# Fitting a nanobody to an actinomycete collagen-like protein

A glutamate stands out on one strand of the target, a collagen-like protein from Actinomycetes. It is a charged residue in a site rich in valine, leucine and proline, and the binder that meets it is a 112-residue nanobody.

Target sequence: MLVAAMLMGTVSTQATAGGGGGHEGDGNCSHTCPHGPQGPPGPPGPPGPPGPPGPPGPTLPTLIVQETYTLTSGLNTGIAVCPPGTVITGGGMKTPLGGNNLTVQVYESYPSADNTWTLSFNNSASTTGSYVVYAICLPVTPAS

Starting nanobody: EVQLVESGGGLVQAGGSLRLSCVASGIEFGSSSSAWYRQPPGNERDWVATIGVNRDSYADSVKGRFTVSRDNAKNTLYLQMNSLEPEDTATYYCWDSRARIWGQGTLVTVSS

A model of the two together, with the target as the first chain:
Amino acid sequence: MLVAAMLMGTVSTQATAGGGGGHEGDGNCSHTCPHGPQGPPGPPGPPGPPGPPGPPGPTLPTLIVQETYTLTSGLNTGIAVCPPGTVITGGGMKTPLGGNNLTVQVYESYPSADNTWTLSFNNSASTTGSYVVYAICLPVTPAS
Amino acid sequence: EVQLVESGGGLVQAGGSLRLSCVASGIEFGSSSSAWYRQPPGNERDWVATIGVNRDSYADSVKGRFTVSRDNAKNTLYLQMNSLEPEDTATYYCWDSRARIWGQGTLVTVSS
Repeated sequence: MLVAAMLMGTVSTQATAGGGGGHEGDGNCSHTCPHGPQGPPGPPGPPGPPGPPGPPGPTLPTLIVQETYTLTSGLNTGIAVCPPGTVITGGGMKTPLGGNNLTVQVYESYPSADNTWTLSFNNSASTTGSYVVYAICLPVTPAS
Repeated sequence: EVQLVESGGGLVQAGGSLRLSCVASGIEFGSSSSAWYRQPPGNERDWVATIGVNRDSYADSVKGRFTVSRDNAKNTLYLQMNSLEPEDTATYYCWDSRARIWGQGTLVTVSS
């Protein structure tokens, strides 16, 4: 979710002249009153407590992108690149070799740049085909 | 040499439709991830849509109106734009994760 808003210099000069200022408590009675003058107002109360914490910020949905490479025997290195306006948060790989095939040994899986995930692995089998590198990308909030 | 060439832009009335194309050479779209961006006059380039792994993604401002697709046999990325609004006026660019370059762009002008 991208939120774009153009800030126009809007100055609100609303001054609220509010509140009635009438005083009550003079000695007006329809009969004789024994009361003295009303005492002065009490002091201002203490400051109120801090307000509650704000709500959590919105969760931006992630974007998963991919790059497909030819799988060879021996060393393979692949990358996946996040689109402009996003940053990388993770990555991964998929091979056709499956979970019970122990011929793939990953030795690097890391963010090699602000927008790039790099994966390096050995394929000790003669199996060929393709493999996929994934990047998990987070949209950055654009300036509005 | 890797190139991305956008086309299909033009002048259209509000409520109208256009389909943009981006033809790639020097790379194959089927092996990478691709996106559309747009740059309104006098503004920065904004993301529009991406062909993703499990579903396509869209900016909130275009959801339901724009559809991204890809034809790997023609090595072409498409953006179908429906219910166009004057705010959609911009130069539209394609981007590809393997190419990592911008094309020249194609101008879309939506008149009221």

All structures and binding changes described here are computed, not measured. Numbering is sequential along each chain and follows no antibody scheme.

At the start, binder Ser31 and Val53 form backbone hydrogen bonds with target Thr68 and Ile64. Binder Ser97 and Arg98 engage the glutamate, Glu67, while binder Tyr37, Trp95 and Trp102 gather around target Pro84. Each candidate is compared with its parent sequence, the best design so far, and every replacement is in the binder.

## Ser33→Thr and Thr50→Val

Computed binding places this candidate above the parent sequence. In CDR1, Thr33 still touches target Val65 and hydrogen-bonds to the Gln66 backbone. In CDR2, Val50 still meets target Leu63, with a methyl in place of a hydroxyl. Either change plausibly suits these nonpolar neighbours, and both are carried forward.

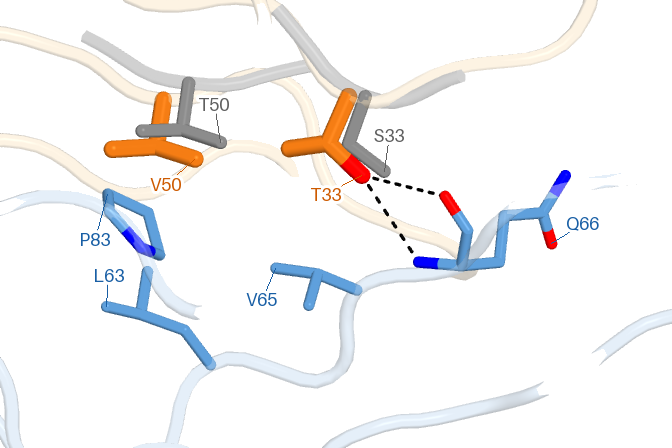
Ser33→Thr and Thr50→Val, with old side chains gray, new ones orange, and target Leu63, Val65, Gln66 and Pro83 blue. The close-ups each come from a single predicted structure, whose polar contacts are dashed; a bond that most other predictions lack is treated as absent in the text.

## Thr33→Ser and Arg55→Ser

This pair is predicted to weaken binding. Ser33 retains its target partners, Val65 and Gln66, but Ser55 loses arginine's hydrogen bond to the target Thr62 backbone. Packing elsewhere against target Leu63 and Val65 also thins, which may contribute.

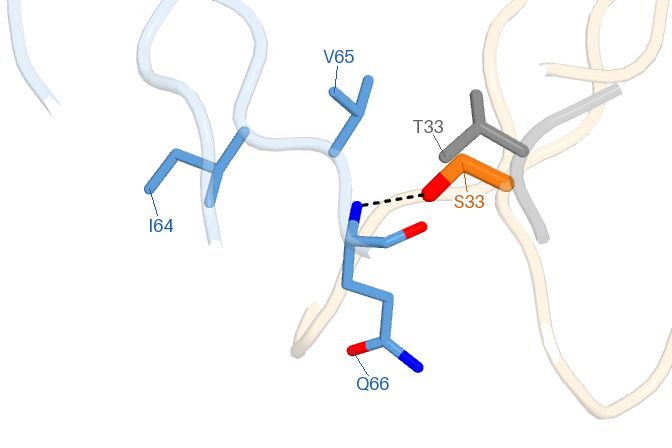
Thr33→Ser beside target Ile64, Val65 and Gln66.

## Ser32→Thr and Trp95→Leu

With these replacements in place, predicted binding falls sharply, and no reliable pose emerges. In the parent, Ser32 only grazes the target, whereas Trp95 in CDR3 covers target Pro83 and Pro84. Proline packs well against aromatic rings, so losing the indole is one possible cause.

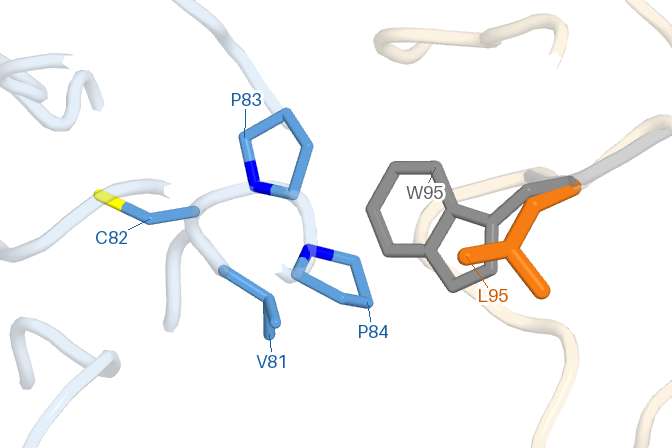
Trp95→Leu laid onto the parent pose, beside target Val81, Pro83 and Pro84.

## Ser31→Leu

The verdict on Ser31→Leu is improved predicted binding. Leu31 keeps the backbone hydrogen bond to target Thr68 and adds packing against it, probably through its longer reach. Binder Arg100 also gains a salt bridge to target Glu67. Leu31 joins the parent sequence.

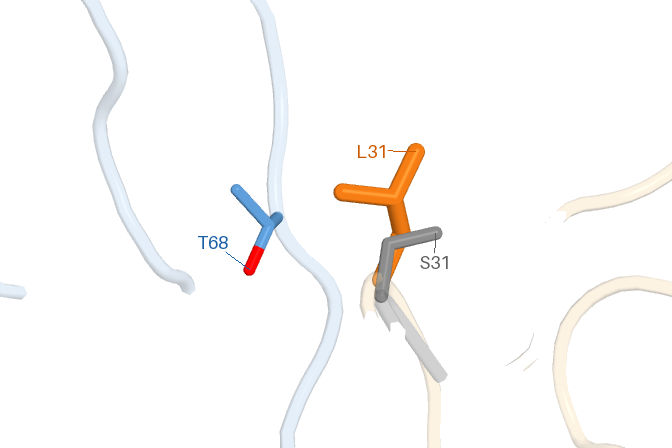
Ser31→Leu beside target Thr68.

## Arg55→Asn and Arg100→Gln

As a result of this pair, modelled affinity decreases. Asn55 exchanges a hydrogen bond to target Thr62 for bonds to Ile64 and Gln66. Gln100 gives up the salt bridge to target Glu67 and rests on Val81. This candidate cannot show which exchange is costly.

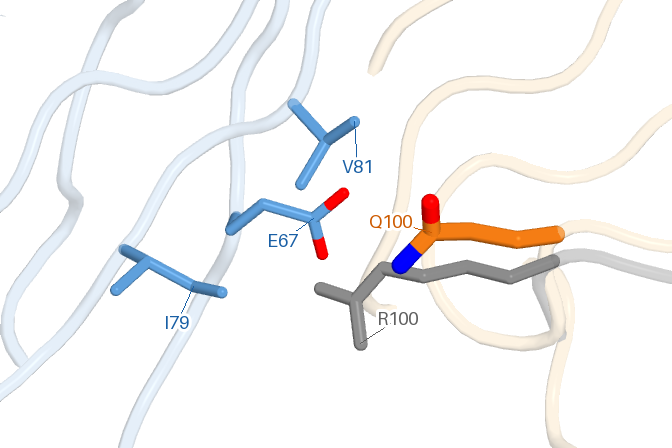
Arg100→Gln beside target Glu67, Ile79 and Val81.

## Arg55→Tyr and Ser97→Phe

Given these replacements, the candidate is expected to bind far less well than the parent, and its placement is uncertain. The old residues hydrogen-bond to target Thr62 and Glu67, respectively. A phenyl ring at binder position 97 cannot supply that bond and may crowd the site, although Tyr55 could also be responsible.

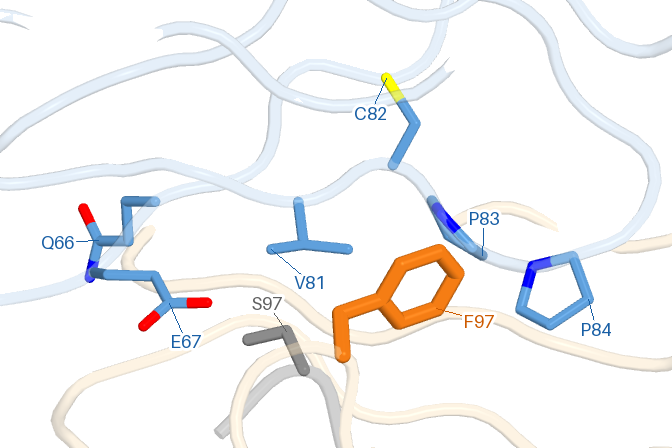
Ser97→Phe laid onto the parent pose, near target Glu67, Val81 and Pro83.

## Glu28→Asp and Asp56→Pro

The calculation ranks this candidate below the parent sequence. Neither position holds a steady target contact before or after, yet binder Val53 loses its backbone pairing and packing with target Ile64. Proline may reshape CDR2, but that explanation is indirect.

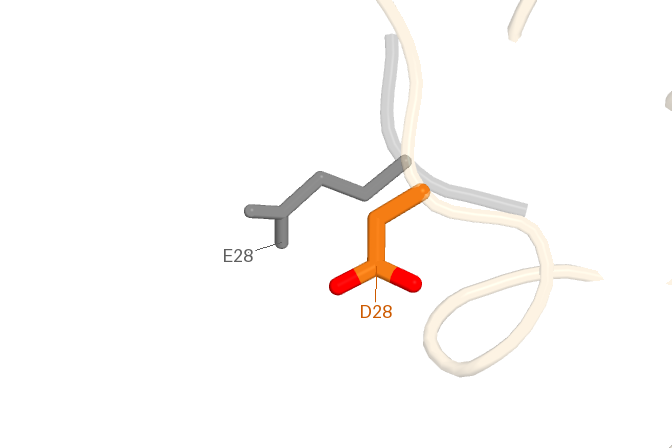
Glu28→Asp, with no target residue near enough to draw.

## Ser32→Met and Thr33→Tyr

These replacements are predicted to weaken binding greatly, and the complex cannot be modelled with confidence. In the parent, Thr33 lies against target Val65 and the Gln66 backbone, while Ser32 brushes Gln66. Much larger side chains may prevent this close approach.

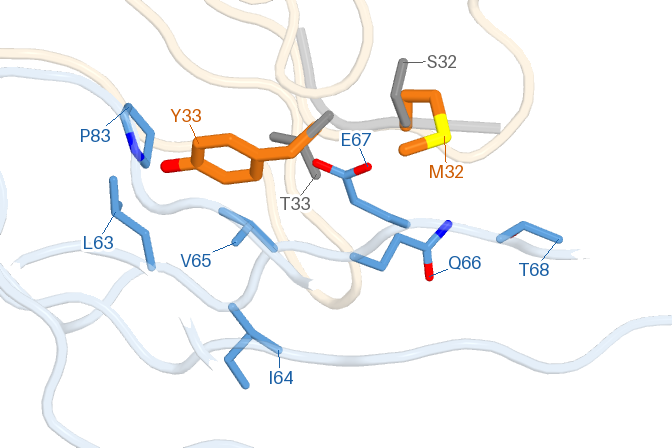
Ser32→Met and Thr33→Tyr laid onto the parent pose, along target Leu63 to Thr68.

## Ser32→Ala and Arg55→Ser

With this pair in place, expected binding drops steeply, again without a dependable pose. Ser55 is probably too short to reach target Thr62 as arginine does. Ala32 removes a hydroxyl that might support the binder's own loop, since Ser32 has little target contact.

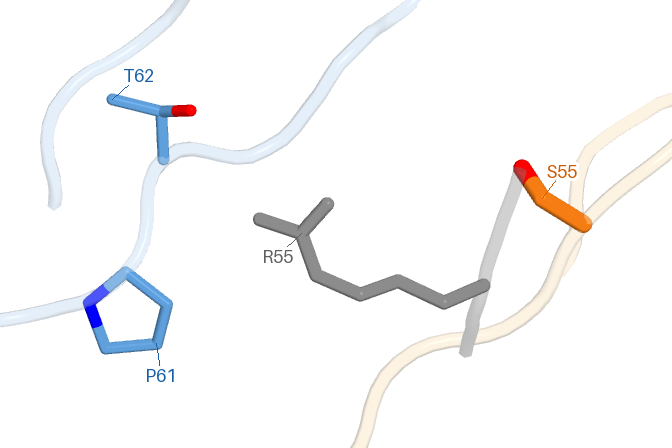
Arg55→Ser near target Pro61 and Thr62.

## Thr33→Ser and Trp95→Leu

The result here is much poorer predicted binding, with no trustworthy pose. The candidate removes a methyl beside target Val65 and the aromatic face over target Pro83 and Pro84. Both Leu95 candidates fare badly, which casts suspicion on that replacement without isolating it.

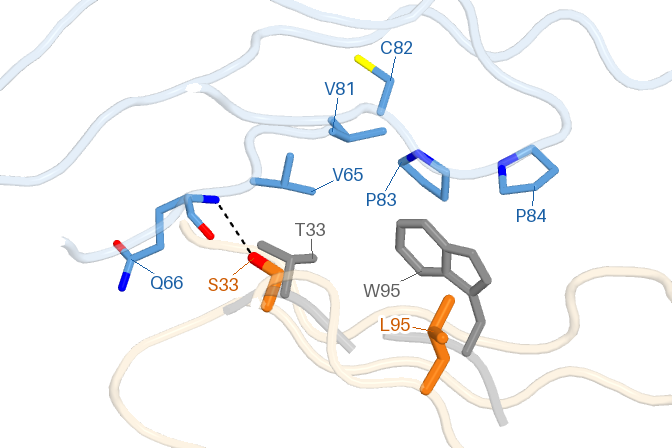
Thr33→Ser and Trp95→Leu beside target Val65, Gln66, Pro83 and Pro84.

## Arg100→Gln

After this replacement alone, computed affinity roughly holds. Gln100 loses the salt bridge to target Glu67 and only skims Val81, while binder Arg98 gains packing against the glutamate. The bridge thus seems dispensable, pointing to Asn55 as the likelier liability in the earlier pair. The parent sequence stays unchanged.

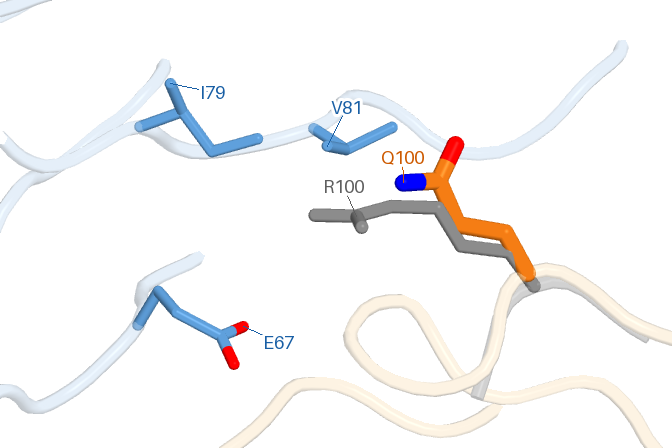
Arg100→Gln near target Glu67, Ile79 and Val81.

## Ser97→Arg

Given Ser97→Arg, binding is expected to fall far short of the parent's. Serine's hydrogen bond to target Glu67 becomes a salt bridge, and Arg97 also meets target Val81, while binder Arg100 loses its own bridge. Although the charges pair, a bulky cation beside binder Arg98 and Arg100 may cost more in crowding and repulsion than it returns.

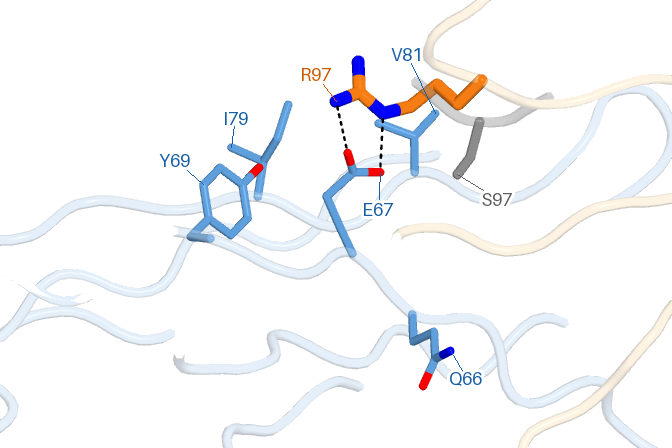
Ser97→Arg among target Glu67, Tyr69, Ile79 and Val81.

## Asn54→Pro and Arg100→Gln

Predicted binding puts this candidate above the parent sequence. Pro54 loses asparagine's faint contact with target Ile64, and Gln100 again surrenders the salt bridge. Binder Trp47 and Ser57 gain packing against target Leu63, although binder Val53 loses some of its own. Because Gln100 alone is about neutral, proline probably supplies the gain, perhaps by stiffening CDR2. Both are carried forward.

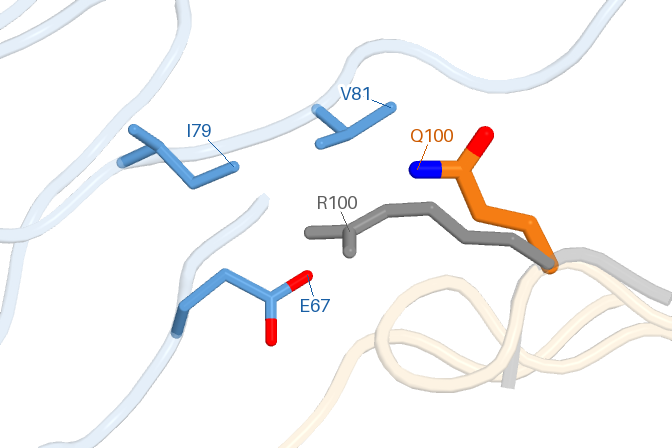
Arg100→Gln with target Glu67, Ile79 and Val81.

## Leu31→Pro and Gly52→Asn

The model predicts much weaker binding for this pair. Pro31 still touches target Thr68 but loses the backbone pairing, consistent with proline's missing amide hydrogen, and bonds to target Gln66 instead. Asn52 presses against target Leu63 and Ile64, where glycine makes little contact, and binder Val53 loses its backbone bond to that isoleucine. Either disruption could matter.

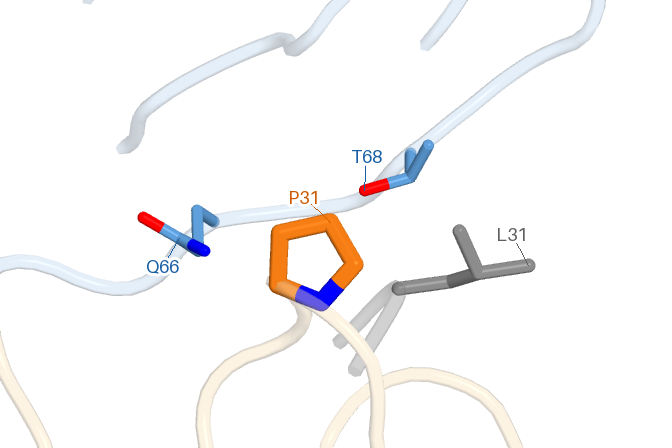
Leu31→Pro near target Gln66 and Thr68, with the parent laid onto the new pose.

## Leu31→Arg and Trp95→Phe

With these replacements in place, modelled binding falls sharply. Arg31 preserves the contacts with target Thr68, and Phe95 those with Pro83 and Pro84, so the direct contacts do not explain the drop. Binder Val50 and Ser57 lose packing against target Pro83 and Leu63, perhaps reflecting a shifted fit.

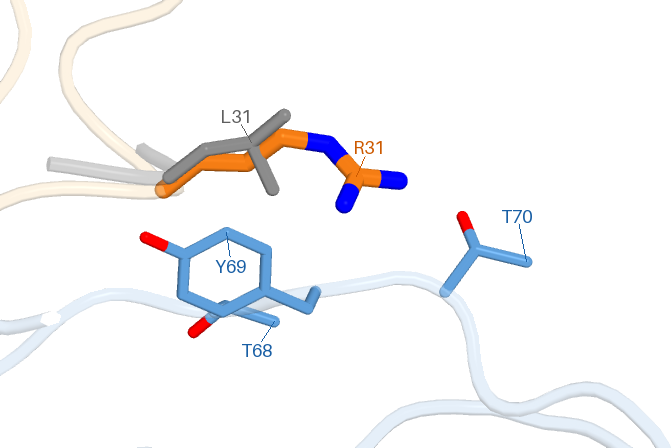
Leu31→Arg beside target Thr68, Tyr69 and Thr70.

## Leu31→Lys and Gln100→Ile

The verdict on this pair is better predicted binding. Lys31 keeps leucine's backbone bond and packing with target Thr68, while Ile100 loses glutamine's light touch on target Val81. Binder Trp95 now reaches that valine, and binder Trp102 leaves target Pro84. These shifts do not identify which replacement helps, and both are carried forward.

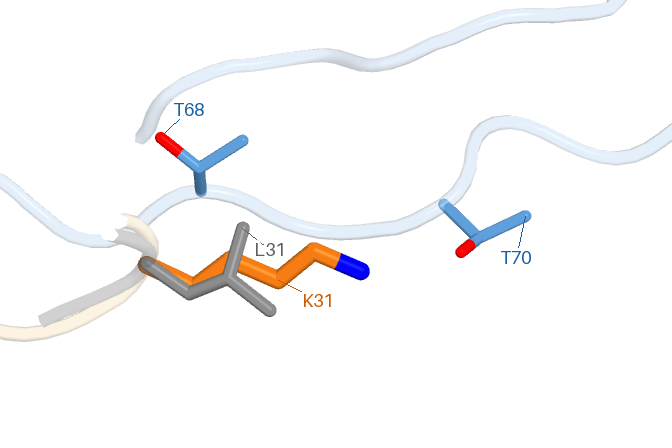
Leu31→Lys beside target Thr68 and Thr70.

## Gly52→Asn

As a result of Gly52→Asn, predicted affinity decreases greatly. Asparagine adds packing with target Leu63 and Ile64 and a hydrogen bond to the latter's backbone. However, binder Val50, Ser57 and Trp95 lose contact with target Pro83, Leu63 and Val81, respectively. The new side chain may wedge the surfaces apart, which could also account for the earlier result with Pro31.

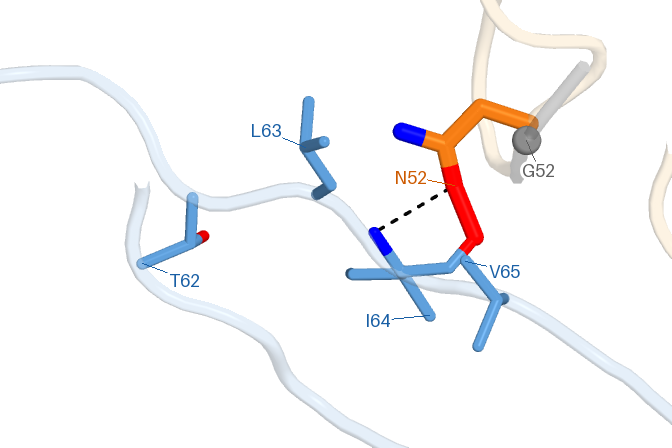
Gly52→Asn beside target Thr62, Leu63, Ile64 and Val65.

## What this target wants from a binder

The best design carries Ser31→Lys, Ser33→Thr, Thr50→Val, Asn54→Pro and Arg100→Ile. Its interface is confidently modelled, and its predicted binding is far better than the starting design's.

Final nanobody: EVQLVESGGGLVQAGGSLRLSCVASGIEFGKSTSAWYRQPPGNERDWVAVIGVPRDSYADSVKGRFTVSRDNAKNTLYLQMNSLEPEDTATYYCWDSRAIIWGQGTLVTVSS

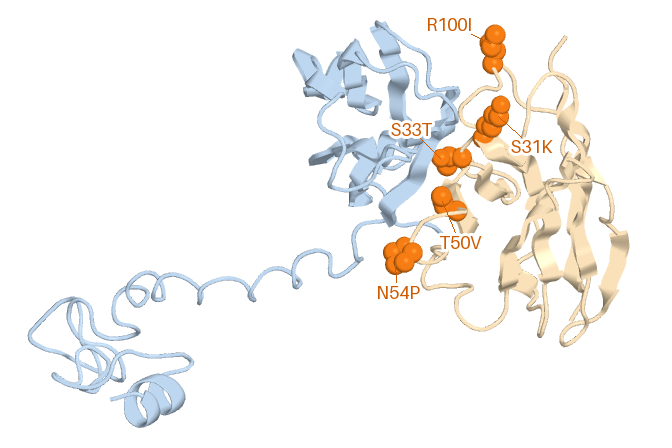
The final complex, with the target pale blue, the binder pale orange and the replaced side chains as orange spheres.

Along the target strand, the predictions favor hydrogen bonds from binder positions 31, 33 and 53 to the backbones of Thr68, Gln66 and Ile64. Leucine or lysine at 31, threonine at 33 and valine at 53 add packing, and proline at 54 appears to help indirectly.

The nonpolar patches favor aromatic and aliphatic cover. Binder Trp95, Tyr37 and Val50 share target Val81, Pro83 and Pro84, while binder Trp47 and Ser57 meet target Leu63. Target Glu67 appears well served by a small hydrogen-bond donor at binder position 97 and arginine at 98, with no charge needed at 100.

The predictions argue most directly against asparagine in place of binder Gly52 and arginine in place of Ser97. Replacing binder Ser32, Arg55 or Trp95, or placing a bulky ring at 33, also looks unfavorable, though that evidence comes only from paired replacements.